Researcher: The target is a DUF4871 domain-containing protein from Bacillaceae, possibly just one domain of it: MKKRISLVIFILFFLNACTHRDEPYWGLSATFTKDGMTLYGKEDRFGMTKMNGEMDEPEFPVEKGRLYKLYFFDNSKDLTGKKYKMVGTHKDSSKTMELYQQEIMGRQSEAKFGLNQKGLWKIVILIEDEEYSSFVVEAR

The starting binder is a nanobody, numbered sequentially rather than by an antibody scheme: EVKLVESGGGLVQPGGSLRLSCAASGSIVSFYSLGWYRQTPGKQRDLVADIINERFLVYGDSVKGRFTISRDNTKNTVYLQMNSLKPEDTAVYYCYGQLYDGVEYWGQGTQVTVSS

Structure prediction before any mutation:
């Protein structure tokens, strides 16, 4: 009885954790492919990819500023003329830094940023101060 | 009003060097992003170099290792040192700045021509 109750509680917590914004989720987000590109973000919502850097370099190199192309896939709202703000939170230090902000043009934009510590970072994309997407990447 | 004014463009032979300067009204400490883009006729402006959050240097791939961006807060000036210039570097070079609230400013542009 106790094990079955614990399993049910664990399943409910797992389901709630997948939908609850305040629960810390630090699992590294999977990449996905769209239009022949490997993207970092959330499938069907947001994607980004590095546009410059060294051969065989990680996608998020520590202490290196890079140019990223951004894609906004959600058709439910007109994003043209709006701005995004990108914020990163470093898991191990809990420090948050504003990474970039820019106008969205044609459901695309750019970002120029670097991450200053190795390890896991939660990236949050805000539009009009509301969370649009979030995902976890690794700075190396 | 924030105003960005470029100088230092000109004609140079391949393999030569130029130093661009961009004077900003007020302190450049207030810029979140301060750097350089370039444009050839019929093309979009391309990133050359940028200083983000007074810390992160970002270079376009075609100029890394040859160009160096720097800033001097005492003169409210950002610089682009361009070495080992190639004909492909021929463009109008624009100073670019973004404030912390996201407001963007562009300079008038300065012509750089690399020709044998």
């Amino acid at each position: 009885m106790k094990k079955r109750i614990s399993l049910v509680i664990f399943i409910l917590f797992f389901l709630n954790a997948c939908t609850h914004r305040d629960e810390p989720y630090w699992g590294l987000s999977a990449t996905f492919t769209k239009d022949g590109m490997t993207l970092y973000g959330k499938e069907d919502r947001f994607g980004m990819t590095k546009m410059n850097g060294e051969m065989d370099e990680p996608e998020f190199p520590v202490e290196k500023g890079r140019l990223y192309k951004l894609y906004f896939f959600d058709n439910s709202k007109d994003l043209t003329g709006k701005k995004y703000k990108m914020v990163g939170t470093h898991k191990d230090s809990s420090k948050t830094m504003e990474l970039y902000q820019q106008e969205i043009m044609g459901r695309q934009s750019e970002a120029k940023f670097g991450l200053n510590q190795k390890g896991l970072w939660k990236i949050v994309i805000l539009i009009e101060d509301e969370e649009y997407s979030s995902f976890v990447v690794e700075a190396r | 009003e924030v105003k960005l004014v470029e100088s230092g463009g000109g004609l140079v032979q391949p393999g030569g060097s130029l130093r661009l300067s961009c004077a900003a009204s007020g302190s450049i400490v207030s810029f979140y992003s301060l750097g350089w883009y370039r444009q050839t006729p019929g093309k979009q402006r391309d990133l050359v170099a940028d200083i983000i959050n007074e810390r992160f240097l970002v270079y376009g791939d075609s100029v890394k290792g040859r160009f160096t961006i720097s800033r001097d807060n005492t003169k409210n000036t950002v610089y682009l040192q361009m070495n080992s210039l190639k004909p492909e570097d021929t463009a109008v070079y624009y100073c670019y700045g973004q404030l912390y609230d996201g407001v963007e400013y562009w300079g008038q542009g300065t012509q750089v021509t690399v020709s044998s």

Where does it sit?

Modeller: Across target strands that include Met97 to Gln102 and Lys112, and loops around Asn52, Glu63 to Gly65, and Gly114 to Asn116. All three CDRs take part, along with some framework residues. Every structure here is computed, and every effect on binding is a prediction rather than a measurement.

Researcher: Each step mutates the baseline, the best binder so far. What does arginine 55 to leucine do?

Modeller: It ranks lower. In CDR2, Arg55 forms a salt bridge with the target's Glu63. Leucine has no charge to offer, and the variant has no reliable predicted placement.

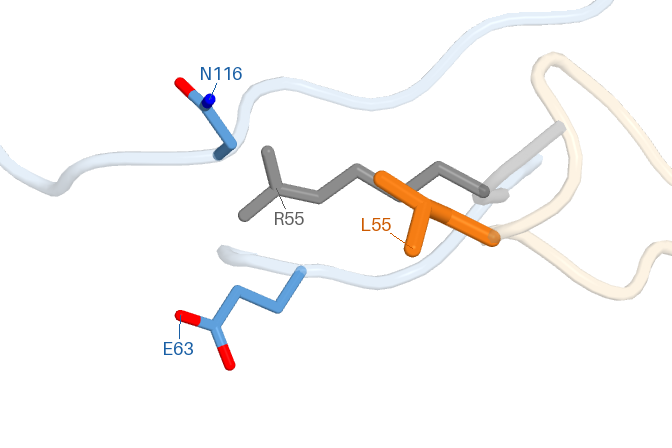
Arginine 55 to leucine near target Glu63 and Asn116, with the old side chain gray, the new one orange and target residues blue. Each close-up shows one of several predicted models, with close polar atoms joined by dashes; the discussion ignores those that don't recur across predictions.

Researcher: And glutamate 104 to glutamine?

Modeller: Lower too. This CDR3 glutamate hydrogen-bonds to target Gln102. Glutamine could also hydrogen-bond, yet the modelled complex becomes uncertain, so the charge may matter.

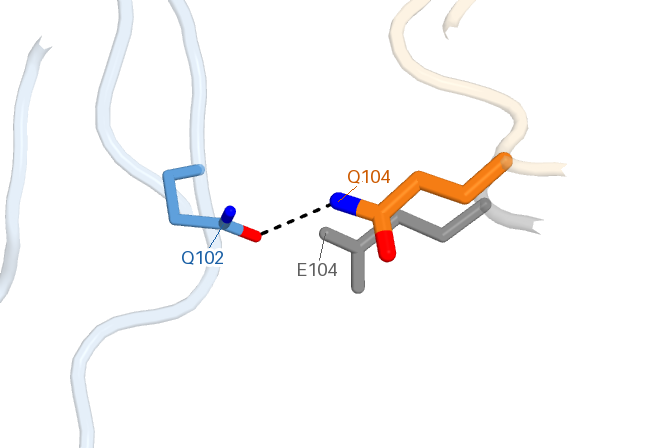
Glutamate 104 to glutamine beside target Gln102.

Researcher: What about phenylalanine 56 to leucine?

Modeller: That ranks below the baseline. The CDR2 ring lies against the target's Glu63, Met97, Gly114, Leu115 and Asn116. Leucine is hydrophobic but smaller, probably covering too little of that patch, and no clear binding mode emerges.

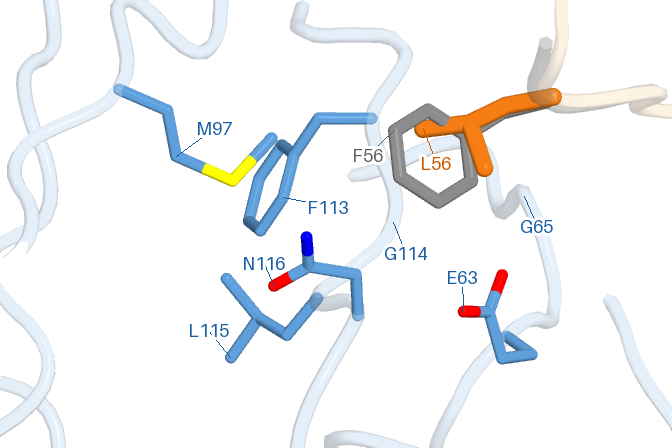
Phenylalanine 56 to leucine, overlaid on the baseline pose, near target Glu63, Met97 and Gly114 to Asn116.

Researcher: Next door, leucine 57 to arginine?

Modeller: The ranking drops. Leu57 makes a backbone-to-backbone hydrogen bond with target Gly65. Arginine could in principle keep it, so that contact doesn't explain why the placement becomes doubtful.

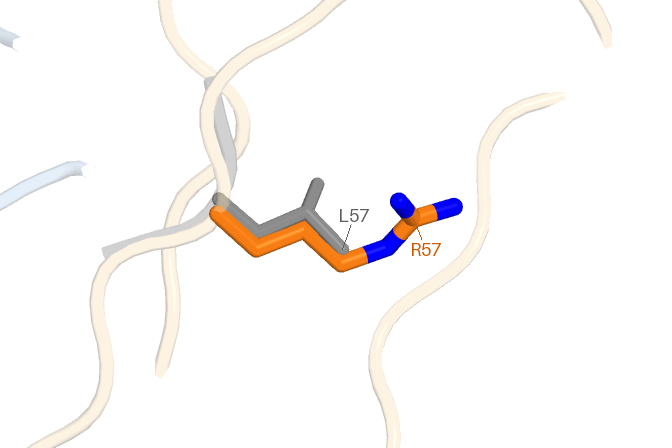
Leucine 57 to arginine, with no target residue close enough to draw.

Researcher: How does tyrosine 32 to valine fare?

Modeller: It ranks lower, with no dependable pose. From CDR1, Tyr32 hydrogen-bonds to the backbone of target Glu98 and Leu99 and rests against Leu99 and Tyr100. Valine likely lacks both the reach and the donor group for this job.

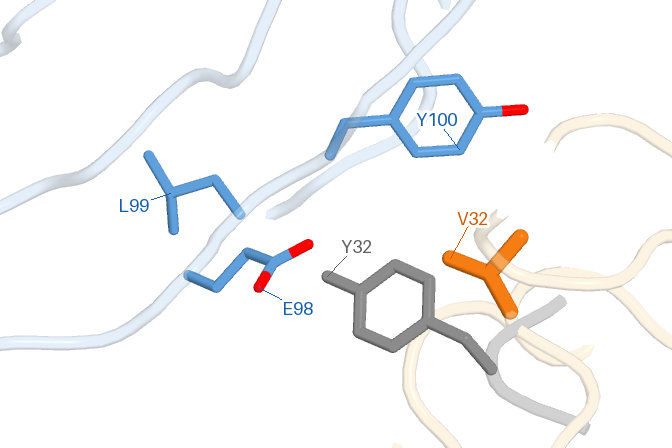
Tyrosine 32 to valine beside target Glu98, Leu99 and Tyr100.

Researcher: Aspartate 50 to leucine?

Modeller: This mutation lowers the ranking. Asp50, in CDR2, sits against target Lys112 and forms a salt bridge with it. Leucine would leave the lysine without that countercharge, which may be why the prediction fails to settle.

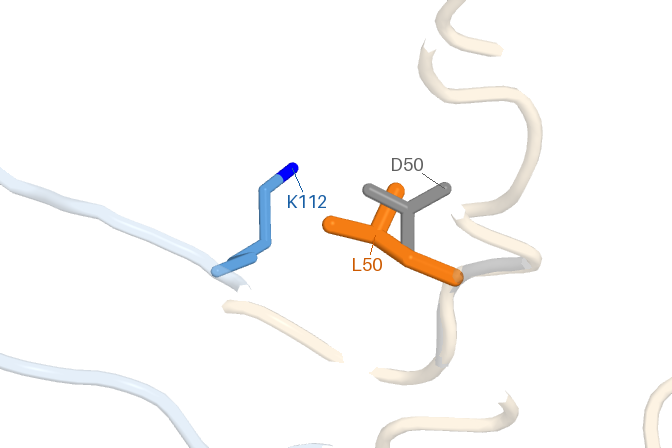
Aspartate 50 to leucine, overlaid on the baseline pose, beside target Lys112.

Researcher: What happens with isoleucine 52 to glutamine?

Modeller: The baseline ranks higher, and the variant's position is uncertain. Ile52, also in CDR2, leans on the same Lys112. A lysine has a long hydrocarbon stem, which plausibly suits isoleucine better than a polar amide.

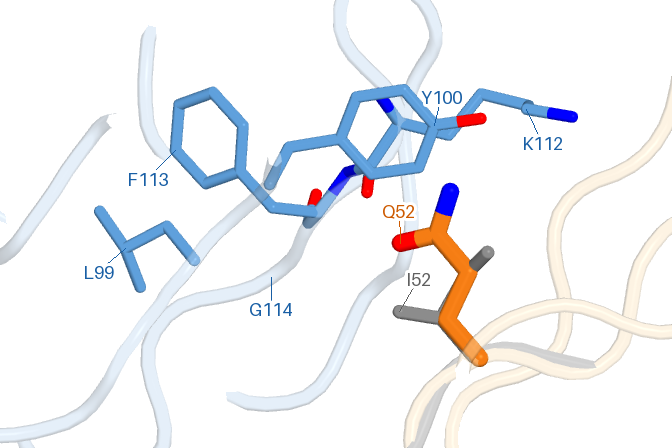
Isoleucine 52 to glutamine, overlaid on the baseline pose, near target Tyr100, Lys112 and Phe113.

Researcher: In CDR3, glutamine 98 to leucine?

Modeller: It comes out lower. Gln98 hydrogen-bonds to the backbone of target Gln101, which a leucine side chain cannot do. No trustworthy pose shows what happens instead.

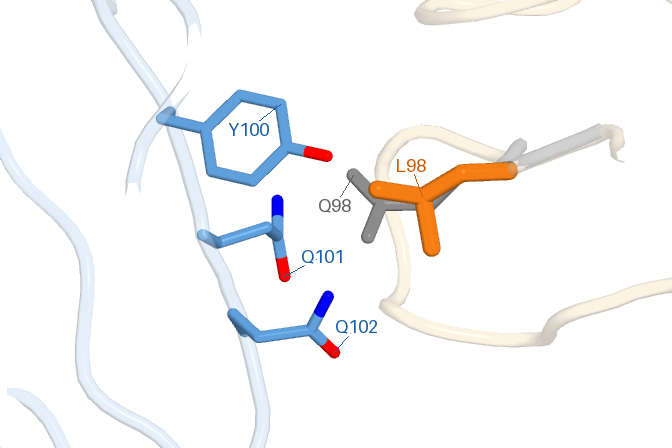
Glutamine 98 to leucine, overlaid on the baseline pose, near target Tyr100 to Gln102.

Researcher: And isoleucine 52 to glutamate?

Modeller: Also lower, without a convincing placement. Glutamate might seem a natural partner for target Lys112, but Asp50 already supplies an acid there. Both substitutions suggest that position 52 contributes nonpolar contact.

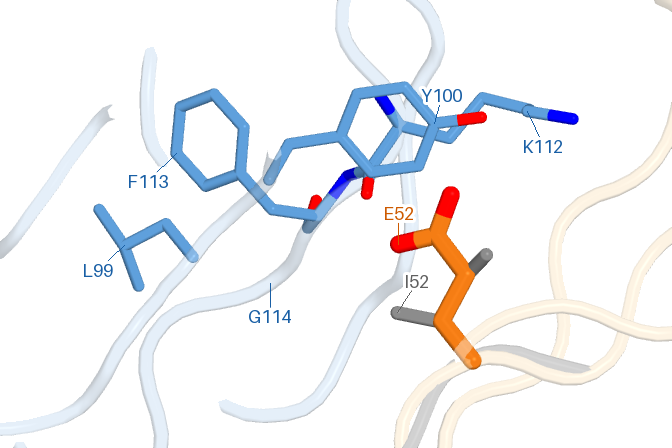
Isoleucine 52 to glutamate, overlaid on the baseline pose, near target Tyr100, Lys112 and Phe113.

Researcher: What about glutamine 98 to methionine?

Modeller: Methionine ranks below glutamine, and the complex is poorly defined. It has similar length and flexibility but no amide for the target's Gln101 backbone, so size alone seems insufficient.

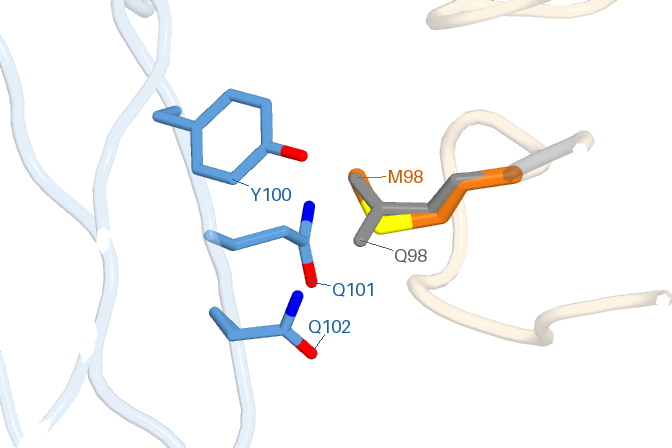
Glutamine 98 to methionine, overlaid on the baseline pose, near target Tyr100 to Gln102.

Researcher: Valine 103 to tryptophan?

Modeller: It ranks lower, with an unreliable pose. Val103 has no consistent target contact to lose, so the contacts give no explanation. The bulky ring might disturb CDR3, but that is a guess.

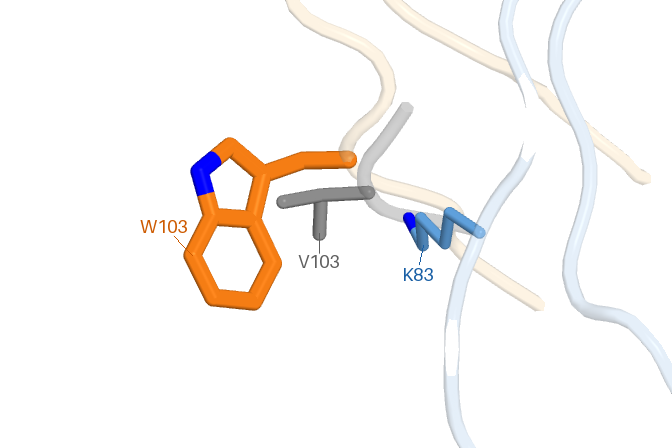
Valine 103 to tryptophan near target Lys83.

Researcher: How about the binder's tyrosine 100 to arginine?

Modeller: That ranks higher and becomes the baseline. This CDR3 position hydrogen-bonds through its backbone to target Gln101 both before and after. The arginine side chain gains no contact, so the reason for the improvement is unclear.

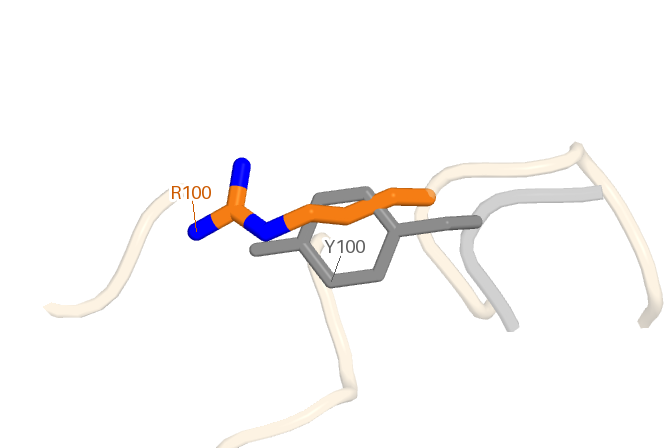
Tyrosine 100 to arginine, with no target residue close enough to draw.

Researcher: With Arg100 in place, arginine 55 to isoleucine?

Modeller: It falls below the new baseline. The salt bridge to target Glu63 disappears, and isoleucine finds no lasting contact in exchange. Together with the leucine result, this points to a role for the positive charge.

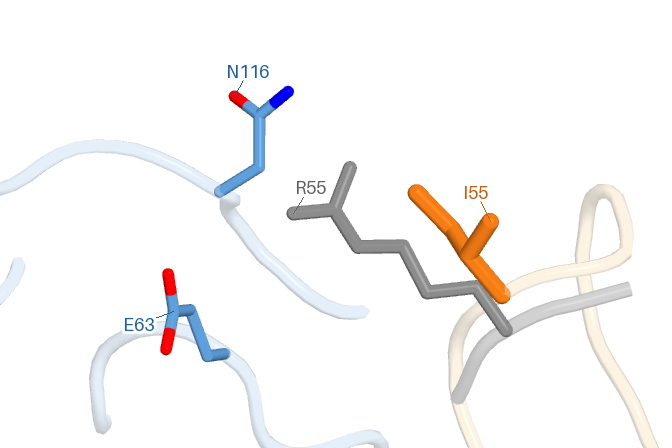
Arginine 55 to isoleucine near target Glu63 and Asn116.

Researcher: Aspartate 50 to asparagine?

Modeller: Far lower, and the binder can no longer be placed with confidence. Asparagine keeps roughly the shape of aspartate but cannot form the salt bridge with target Lys112. Since leucine also loses, charge is the likely requirement.

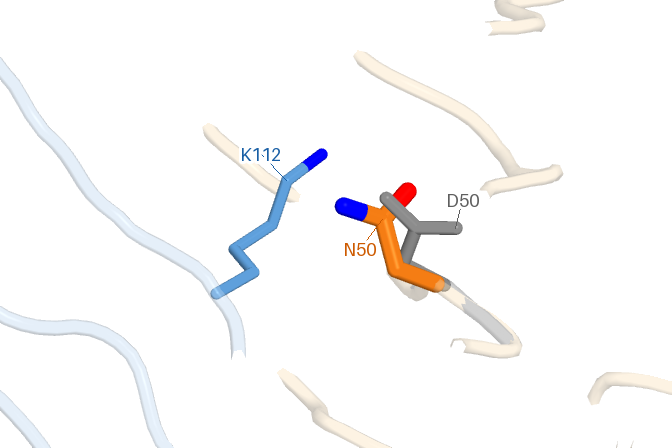
Aspartate 50 to asparagine, overlaid on the baseline pose, beside target Lys112.

Researcher: What does phenylalanine 56 to serine do?

Modeller: The ranking falls a long way, leaving no credible pose. In this baseline the ring covers target Glu63, Gly114, Leu115 and Asn116. Small, polar serine presumably leaves most of that surface bare.

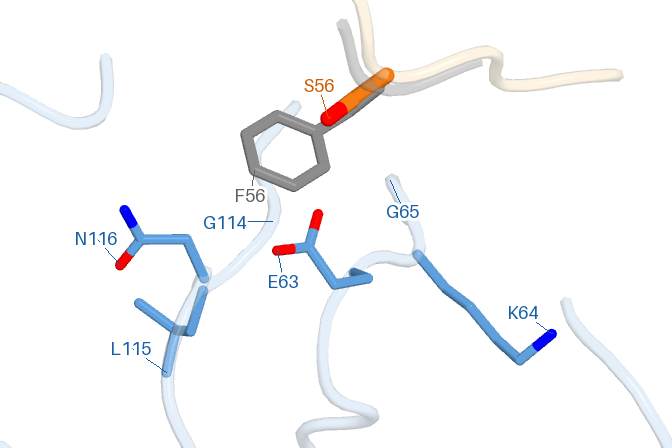
Phenylalanine 56 to serine, overlaid on the baseline pose, near target Glu63 and Gly114 to Asn116.

Researcher: Tyrosine 32 to arginine?

Modeller: This one ranks higher and is carried forward. Tyrosine's hydrogen bonds to the target's Glu98 and Leu99 backbone go, as does its packing against Leu99. Arginine still lies against target Tyr100, and it both touches Glu98 and forms a salt bridge with it. Unlike valine, it is long and polar at the tip, which probably suits this strand.

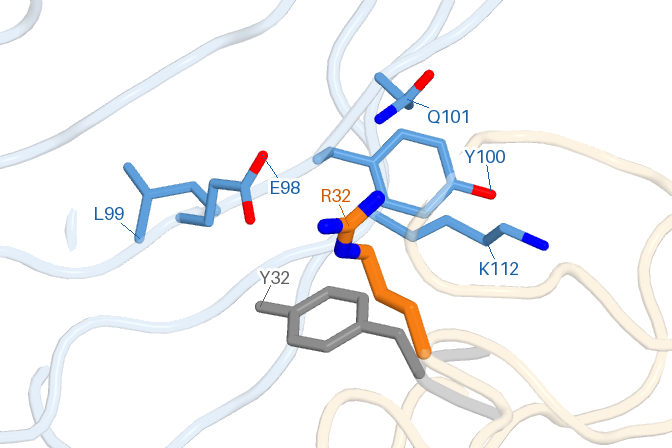
Tyrosine 32 to arginine near target Glu98 to Gln101 and Lys112.

Researcher: And tyrosine 59 to glutamate?

Modeller: It ranks above the baseline and replaces it. This CDR2 position keeps its backbone hydrogen bond to target Asn52, and the changes appear elsewhere. Arg32 trades its Glu98 salt bridge for hydrogen bonds to the backbone of target Leu99 and Lys112, while Ile52 gains contact with target Phe113. The binder's Leu47 loses touch with Lys112, and Gln98 loses its bond to the target's Gln101 backbone. The interface may be settling differently, though these contacts don't reveal why glutamate prompts that.

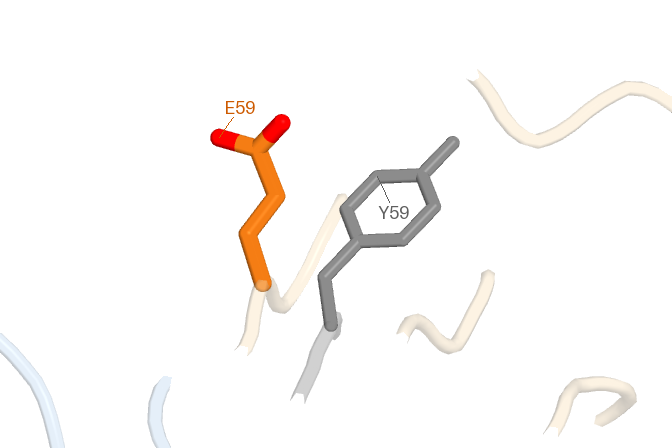
Tyrosine 59 to glutamate, with no target residue close enough to draw.

Researcher: On this baseline, how does glutamine 98 to leucine fare?

Modeller: It ranks lower, so glutamine stays. Gln98 now both touches and hydrogen-bonds to target Tyr100, and leucine keeps only the packing. Arg32 swaps its bonds to the target's Leu99 and Lys112 backbone for a backbone bond and a salt bridge with Glu98. The binder's Ser33 meets Tyr100, and Ile52 loses target Phe113. Every replacement at 98 removes the amide and loses, suggesting that its hydrogen bonding matters even when the partner changes.

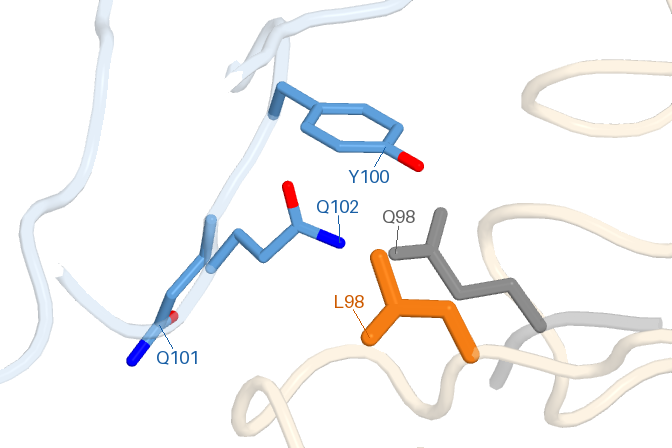
Glutamine 98 to leucine near target Tyr100, Gln101 and Gln102.

Researcher: Which design is best overall?

Modeller: The one combining tyrosine 32 to arginine, tyrosine 59 to glutamate and tyrosine 100 to arginine. It ranks far higher than the start, with a confidently predicted interface: EVKLVESGGGLVQPGGSLRLSCAASGSIVSFRSLGWYRQTPGKQRDLVADIINERFLVEGDSVKGRFTISRDNTKNTVYLQMNSLKPEDTAVYYCYGQLRDGVEYWGQGTQVTVSS

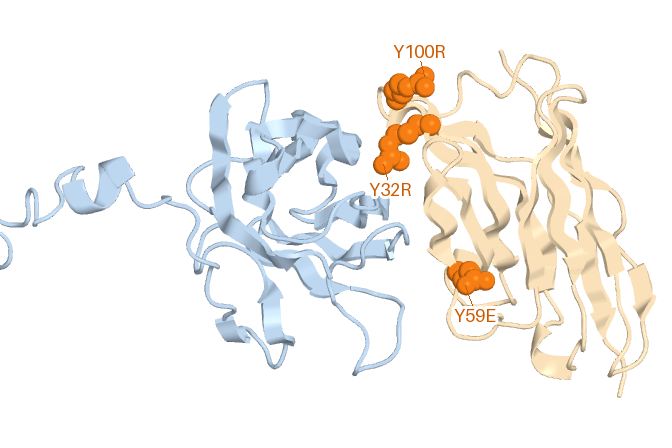
The whole final complex, with the target pale blue, the binder pale orange and side chains that differ from the start as orange spheres.

Researcher: So what does this target want from a binder?

Modeller: The predictions favor an acid at binder position 50 for target Lys112, flanked by hydrogen-bonding Tyr37 and nonpolar Ile52. They favor a positive charge at 55 facing target Glu63, and a broad aromatic ring at 56 covering Met97 and Gly114 to Asn116.

Along the target strand around Tyr100, they prefer long hydrogen-bonding side chains: arginine at 32 and glutamine at 98. Arginine's advantage may not depend on its Glu98 salt bridge, which the best design lacks.

Binder positions 57, 59 and 100 hold target Gly65, Asn52 and Gln101 through the backbone, yet their side chains still affect the ranking. Leucine, glutamate and arginine, respectively, are favored there, for reasons the contacts leave open.

By these predictions, avoid removing the charge at 50, 55 or 104, shrinking 32 or 56, making 52 polar, making 98 nonpolar, or putting tryptophan at 103.